The target is a type II toxin-antitoxin system RelE/ParE family toxin from Alphaproteobacteria.

Target sequence: MRRRRLVIAPEAEADLVEIEEQLLRVASSRTTNAFLGRIFAFLGGLQTASERGHRRDDIRRRLRIIGFERRLTIAFAVHEDRVDILRVFRAGRDWEAEFDEG

Starting nanobody, numbered sequentially along its chain: QVQLQESGGGLVQPGGSLRLSCAASGRTSGIYSASWFRQAPGKEREFVATAILRFGAAFYADSVQGRFTVSRDNAKNTVYLQMNSLKPEDTAVYYCAISRSASNLFNYDYWGQGTQVTVSS

The predicted pose of the binder on its target:
């Protein structure tokens, strides 16, 4: 099993900050931190099981999409020695529009 | 640079508790995550727990979930691993490690020397 380095892109980090802020408005810090912990655990798992999710090379080379707990859509790219977490979208978001420029 | 020093290991009976400390010194600003790993004789080093300090989040290996808790004291630049309900299979050298960036989140820049935990009846 290939292990790849996990990189969280600045845009994905900003997405996670926004998710944290929104959760804190409607949930306790304990609940929010638990959810974030599960997100990071899931992201860590992509280091050894990187070739998961749905391939969307039609949108962007190396792009893959995977759902998390039916609450998030994670966009990531798989390279030879790394996995780039590109974006973290809330469920129901038109994430394809975020990559589409035409 | 950052120096990491683990402490708190020792011999404990099954069902017992220990609290490990990982004290950071040197250039300690900007630490993104802190993690605990362990290595038993003849085994590969394995993940135990992570604190994502940037977000106040933590997660754990399945084998320790519910028994171990990671926490921090920002004033002392120290991360703790509270280990409860210890089992013989928890016997290992425990290491702490840190990462300074999201771009290298689980590839740790600095490691401690390790502290031995032995759980034996």
């Amino acid at each position: 099993m290939r292990r790849r380095r996990l990189v969280i892109a600045p845009e994905a980090e900003a997405d996670l900050v926004e998710i944290e802020e929104q959760l804190l408005r409607v949930a306790s810090s304990r609940t929010t931190n638990a959810f974030l912990g599960r997100i990071f655990a899931f992201l860590g798992g992509l280091q050894t099981a990187s070739e998961r999710g749905h391939r969307r090379d039609d949108i962007r080379r190396r792009l893959r999409i995977i759902g998390f707990e039916r609450r998030l859509t994670i966009a990531f790219a798989v390279h030879e020695d790394r996995v780039d977490i590109l974006r973290v979208f809330r469920a129901g978001r038109d994430w394809e529009a975020e990559f589409d420029e035409g | 640079q950052v120096q990491l020093q683990e402490s708190g290991g020792g011999l404990v009976q099954p069902g017992g508790s220990l609290r490990l400390s990982c004290a950071a010194s040197g250039r300690t600003s900007g630490i993104y995550s802190a993690s605990w790993f362990r290595q038993a004789p003849g085994k590969e080093r394995e993940f135990v727990a992570t604190a994502i300090l940037r977000f106040g989040a933590a997660f754990y290996a399945d084998s320790v979930q519910g028994r171990f808790t990671v926490s921090r004291d920002n004033a002392k630049n120290t991360v703790y691993l509270q280990m409860n309900s210890l089992k013989p299979e928890d016997t290992a050298v425990y290491y702490c490690a840190i990462s300074r960036s999201a771009s290298n989140l689980f590839n740790y820049d600095y490691w401690g020397q390790g502290t031995q935990v032995t759980v034996s009846s």

All structures and binding effects described here are computed, not measured.

## Mutant 1: F59T

Against the target, F59T is predicted to make for a worse binder than the starting design, the first baseline. Phe59, in the binder's CDR2, rests against target Gly37, Phe40 and Ala41. Threonine reaches the same residues but probably covers this nonpolar helix face less fully than a ring.

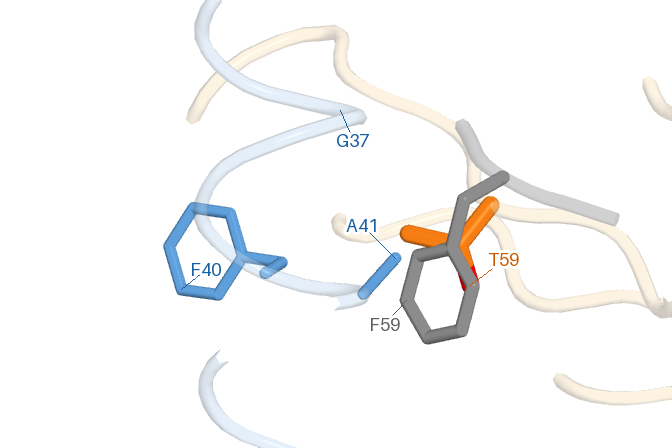
F59T beside target Gly37, Phe40 and Ala41, with the old side chain gray, the new one orange and target residues blue. The close-ups each come from a single predicted structure, whose polar contacts are dashed; the text goes by what most predictions agree on, which may be fewer bonds.

## Mutant 2: A102L

The expected effect of A102L is that binding gets neither stronger nor weaker, so the baseline stays. In CDR3, Leu102 meets target Glu13 and Phe40, and the backbone hydrogen bond with target Ile8 passes from Ala102 to Ser103. Binder Ser103 and Phe106 lose their bonds to target Arg5 and Arg3, which may cancel the gain in packing.

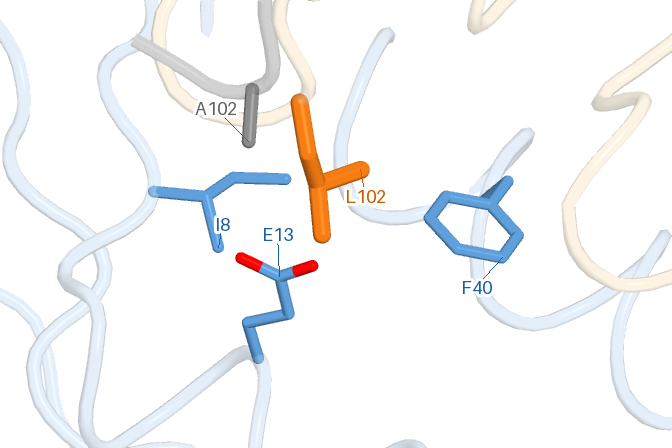
A102L with target Ile8, Glu13 and Phe40.

## Mutant 3: I52E, F55L, F59Y

This mutant's modelled binding falls far below the baseline's. Binder Ile52, Phe55 and Phe59 all originally touch target Phe40, and the mutant has no reliable placement. A charge in this hydrophobic cluster is a plausible cause, though no replacement is isolated.

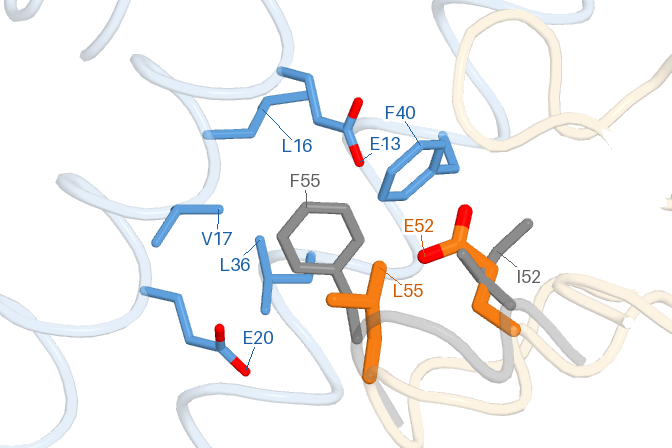
F55L and I52E laid onto the baseline pose, near target Leu16, Val17 and Phe40.

## Mutant 4: A58P, F59L, N104Q

For this mutant, the interface is predicted to bind far worse. In the baseline, Ala58 only grazes target Gly37, and Asn104 grazes target Arg5 and Leu6, while Phe59 sits against the helix. The new pose is uncertain, so contacts cannot separate loss of the ring from the other changes.

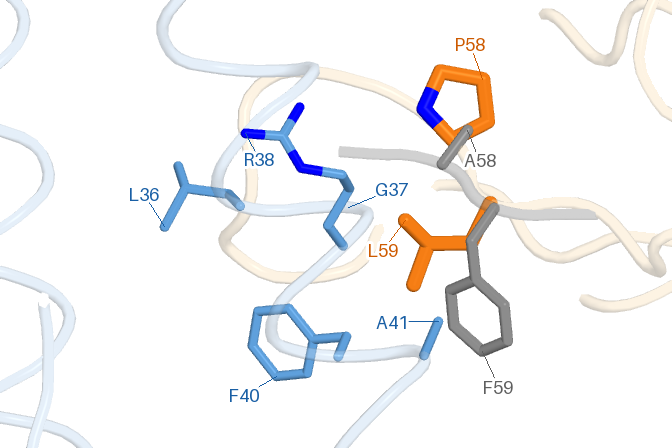
F59L and A58P laid onto the baseline pose, near target Gly37, Phe40 and Ala41.

## Mutant 5: G56R, F59Y, N107L

Together these replacements make for a far worse predicted binder. Arg56 lacks the backbone hydrogen bond that Gly56 makes to target Asn33, Tyr59 loses target Gly37, and Leu107 lets go of target Arg5. The CDR3 hydrogen bonds to target Arg3 and Arg5 also disappear, so the damage may span both loops.

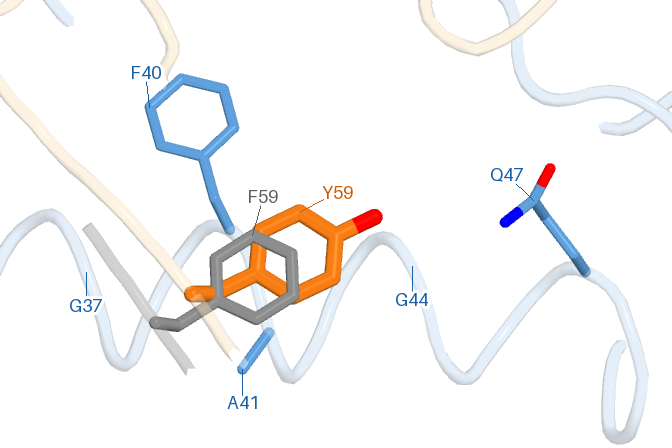
F59Y with target Gly37, Phe40 and Ala41.

## Mutant 6: I52K

The computed effect of I52K is that binding gets much weaker. Binder Ile52 lies against target Phe40, whereas the lysine mutant cannot be placed with confidence. This hydrophobic site probably tolerates charge poorly, which also fits the glutamate in mutant 3.

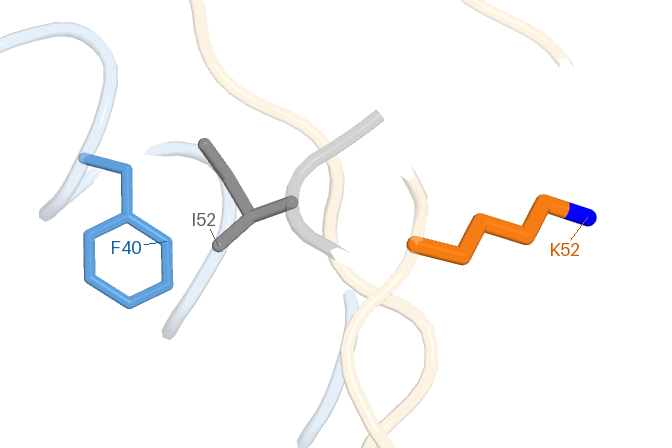
I52K with target Phe40.

## Mutant 7: F55L, F59L, F106L

In the prediction, this mutant greatly underperforms the baseline. Phe55 normally covers target Leu16, Val17 and Phe40, Phe59 the patch around target Gly37, and Phe106 target Leu6, Gly44 and Gln47. No dependable pose emerges. Since leucine is also hydrophobic, ring size or shape seems to matter somewhere among these sites.

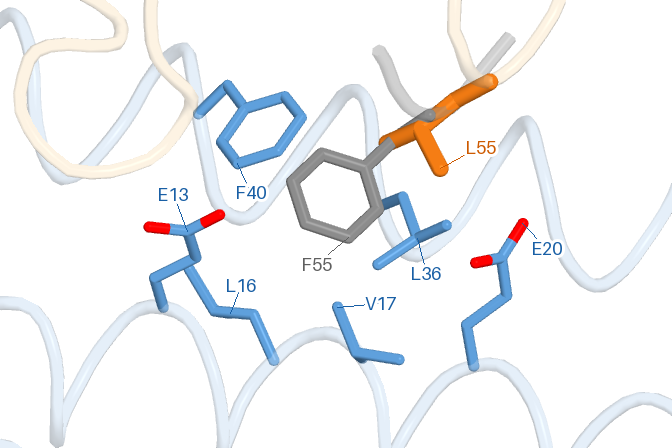
F55L with target Leu16, Val17 and Phe40.

## Mutant 8: G56P, F59Y, S103Y

Here the modelled interface binds far worse. Baseline Gly56 and Ser103 make backbone hydrogen bonds to target Asn33 and Arg5, respectively. Proline restricts the backbone and both tyrosines add bulk, but without a trustworthy pose the cause stays open.

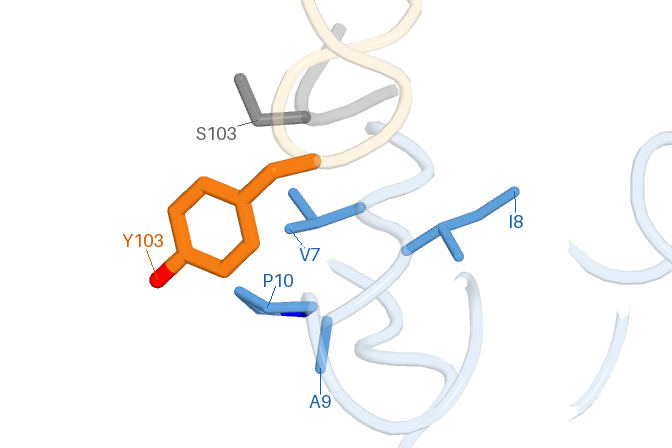
S103Y with target Val7, Ile8, Ala9 and Pro10.

## Mutant 9: F59N

Against the target, F59N is expected to make for a far worse binder. Asn59 keeps target Ala41 but loses Gly37 and Phe40. Threonine retains those contacts and costs less, suggesting that this position depends on nonpolar coverage, which a small amide cannot supply.

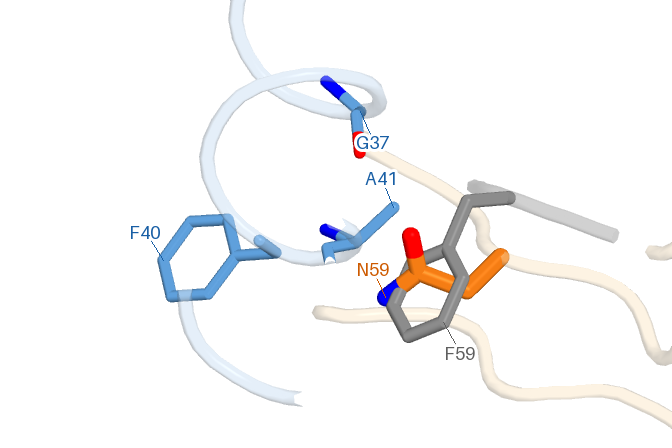
F59N with target Gly37, Phe40 and Ala41.

## Mutant 10: F59N, S103A, F106V

The predicted effect of these replacements is that binding gets much weaker. The binder gives up the rings facing target Phe40 and Leu6, along with the Ser103 hydroxyl, and its placement becomes unreliable. F59N is very costly alone, so little can be inferred about the other two.

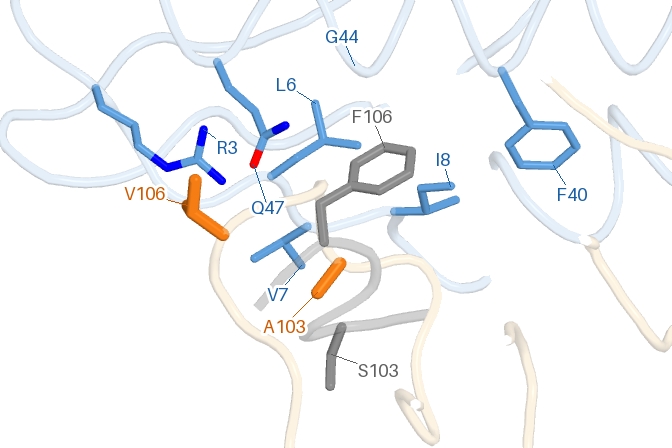
F106V and S103A laid onto the baseline pose, near target Arg3, Leu6, Gly44 and Gln47.

## Mutant 11: A58T, A102M, L105F

This mutant's computed binding falls short of the baseline's. Thr58 still only brushes target Gly37, and Phe105 meets target Phe40 as leucine does. Met102 contacts target Ile8, Glu13 and Phe40 but loses the backbone bond with Ile8. The CDR3 bonds to target Arg3 and Arg5 also go, so added bulk may pull the loop out of alignment.

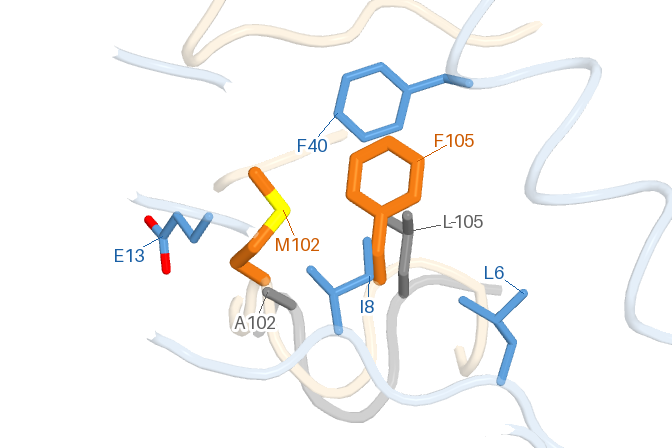
A102M and L105F with target Leu6, Ile8, Glu13 and Phe40.

## Mutant 12: F55P, G56S, A58S

For this mutant, the interface is predicted to bind better, and it becomes the baseline. Pro55 keeps the contacts of Phe55 and adds target Glu20 and Leu36. Ser56 gains a backbone hydrogen bond to target Glu20, and both serines bond to target Asn33, although binder Tyr32 loses target Glu13. Compact residues may seat CDR2 more closely, but no single replacement can be credited.

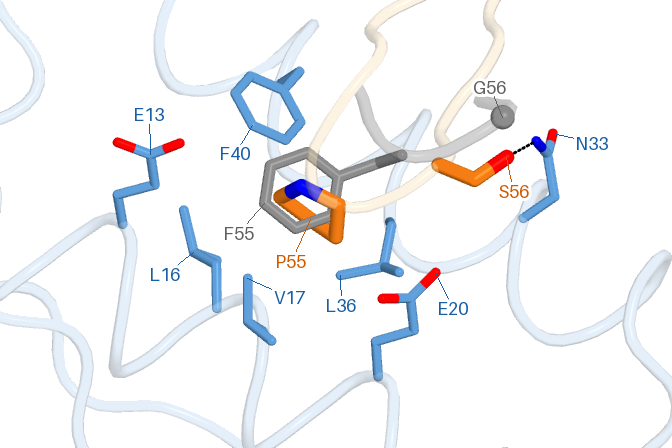
F55P and G56S with target Leu16, Val17, Glu20, Asn33, Leu36 and Phe40.

## Mutant 13: P55F, S56G, S58T

These replacements make for a worse modelled binder. Phe55 loses target Glu20 and Leu36, while Gly56 and Thr58 merely skim target Asn33, with the serines' hydrogen bonds gone. Binder Tyr32 regains its bond to target Glu13, apparently too little to compensate.

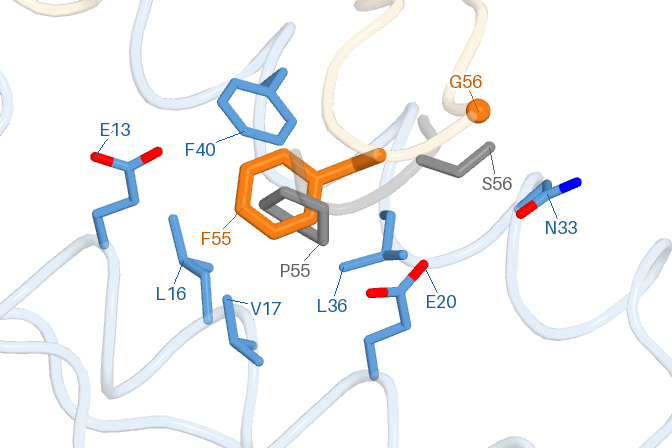
P55F and S56G with target Glu20, Asn33, Leu36 and Phe40.

## Mutant 14: R54S, F59M, N104F

The expected effect of this set is that binding gets weaker. Ser54 hardly reaches target Val17, which Arg54 lies against. Met59 keeps the partners of Phe59, and Phe104 gains packing with target Arg5 and Val7. The bond with target Ile8 shifts from binder Ala102 to Ser103, which loses its bond to target Arg5. Any of the three replacements could contribute.

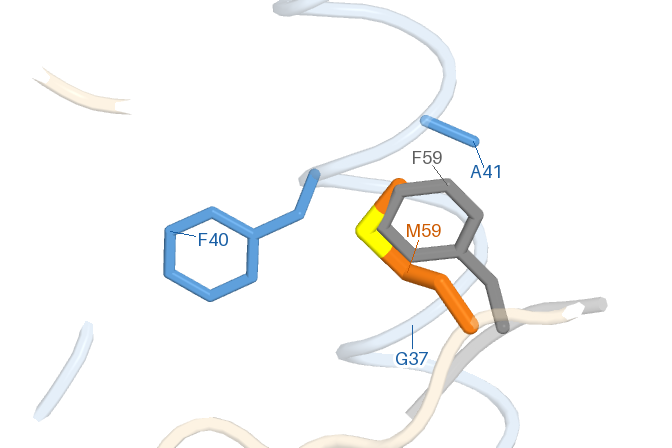
F59M with target Gly37, Phe40 and Ala41.

## Mutant 15: S58R

The S58R mutant is predicted to underperform the baseline by a wide margin. Arg58 loses the serine's hydrogen bonds to target Asn33. Binder Ser56 also loses its bond there, and Ala102 its bond with target Ile8. A long, charged side chain probably disrupts a network suited to a short hydroxyl-bearing one.

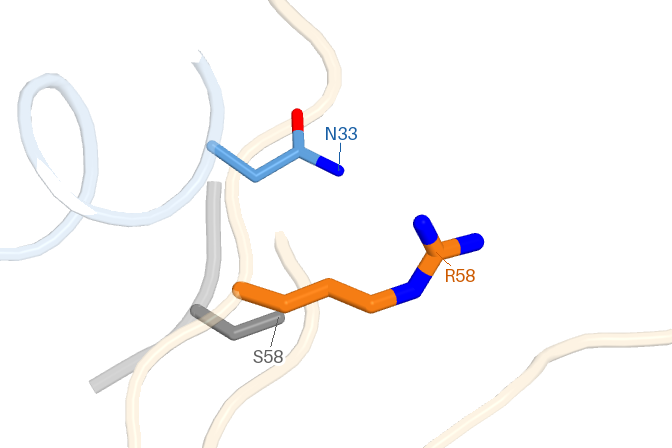
S58R with target Asn33.

## Mutant 16: R54T, A57K, S103A

For this mutant, the computed interface binds far worse. In the baseline, Arg54 touches target Val17, Ala57 tucks against target Leu36 and Phe40, and Ser103 engages target Arg5 and Val7. Lysine may fit the small nonpolar site at 57 poorly, but the pose is too uncertain to assign blame.

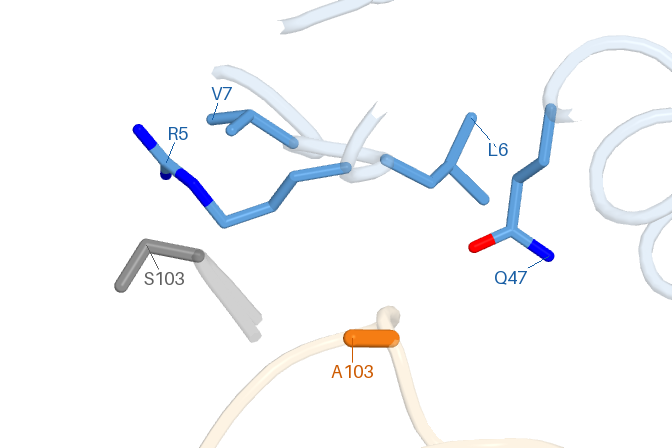
S103A laid onto the baseline pose, near target Arg5, Leu6, Val7 and Gln47.

## Mutant 17: L53F

Against the target, L53F makes for a better predicted binder and is carried forward. Neither Leu53 nor Phe53 holds a consistent contact with the target, so contacts do not explain the gain. An indirect effect on the shape of CDR2 is possible.

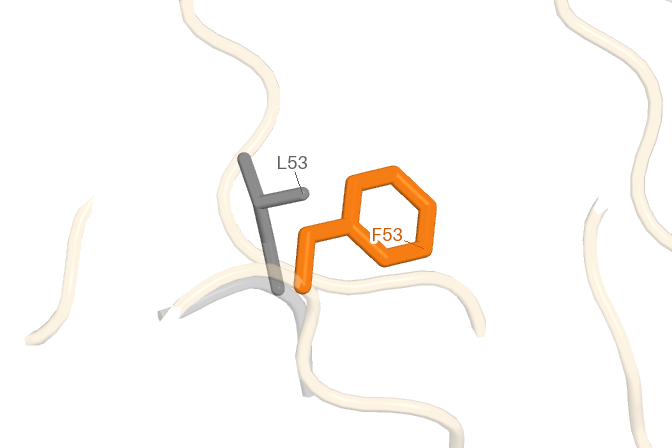
L53F, with no target residue close enough to be drawn.

## Mutant 18: S99D, A102P, F106Y

The modelled effect of these replacements is that binding gets stronger, and all three are kept. Ala102 in this baseline only rests against target Ile8 and Glu13, whereas Pro102 forms a backbone bond with Ile8. Tyr106 gives up target Gln47 but hydrogen-bonds to target Arg3 and the backbone of Phe40. Binder Leu105 gains a backbone bond with target Leu6 and packing with Leu6 and Ile8. Asp99, like serine, makes no lasting contact. Proline may steady CDR3 along the target's strand, though its effect is not isolated.

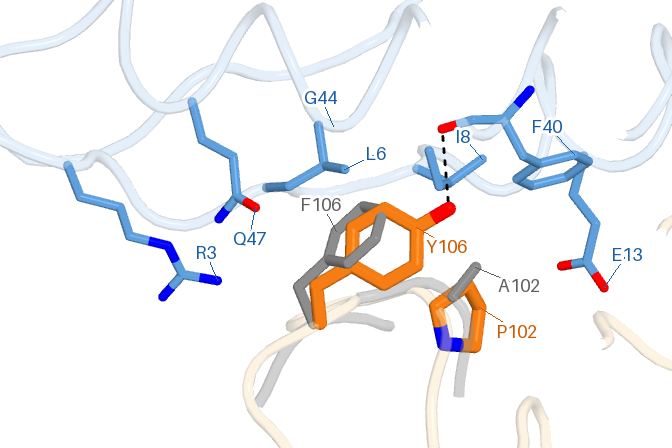
F106Y and A102P with target Arg3, Leu6, Ile8, Phe40 and Gly44.

## Final design

Mutant 18 is the best design, with far better predicted binding than the start and a confidently modelled interface. It carries L53F, F55P, G56S, A58S, S99D, A102P and F106Y.

Final sequence: QVQLQESGGGLVQPGGSLRLSCAASGRTSGIYSASWFRQAPGKEREFVATAIFRPSASFYADSVQGRFTVSRDNAKNTVYLQMNSLKPEDTAVYYCAIDRSPSNLYNYDYWGQGTQVTVSS

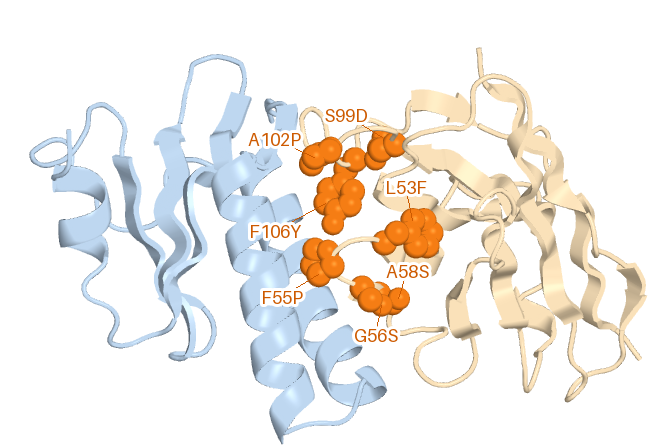
The final complex, with the target pale blue, the binder pale orange and side chains that differ from the start as orange spheres.

## What the target wants

The predictions favor a hydrophobic cluster around target Phe40, built from binder Ile52, Pro55, Ala57, Phe59 and Leu105. Single replacements most clearly support an uncharged, nonpolar residue at 52 and phenylalanine at 59. Beside this cluster, they favor Pro55 together with small serines at 56 and 58 that bond to target Asn33. Binder Phe53 helps without steady contact, and Arg54 forms a salt bridge with target Glu13.

In CDR3, the favored arrangement pairs the backbones of Pro102 and Leu105 with target Ile8 and Leu6, while Tyr106 supplies both a ring and hydrogen bonds.

The predictions argue against charge at binder position 52, small polar residues at 59 and arginine at 58. They also give no reason to add CDR3 bulk at the expense of backbone hydrogen bonds.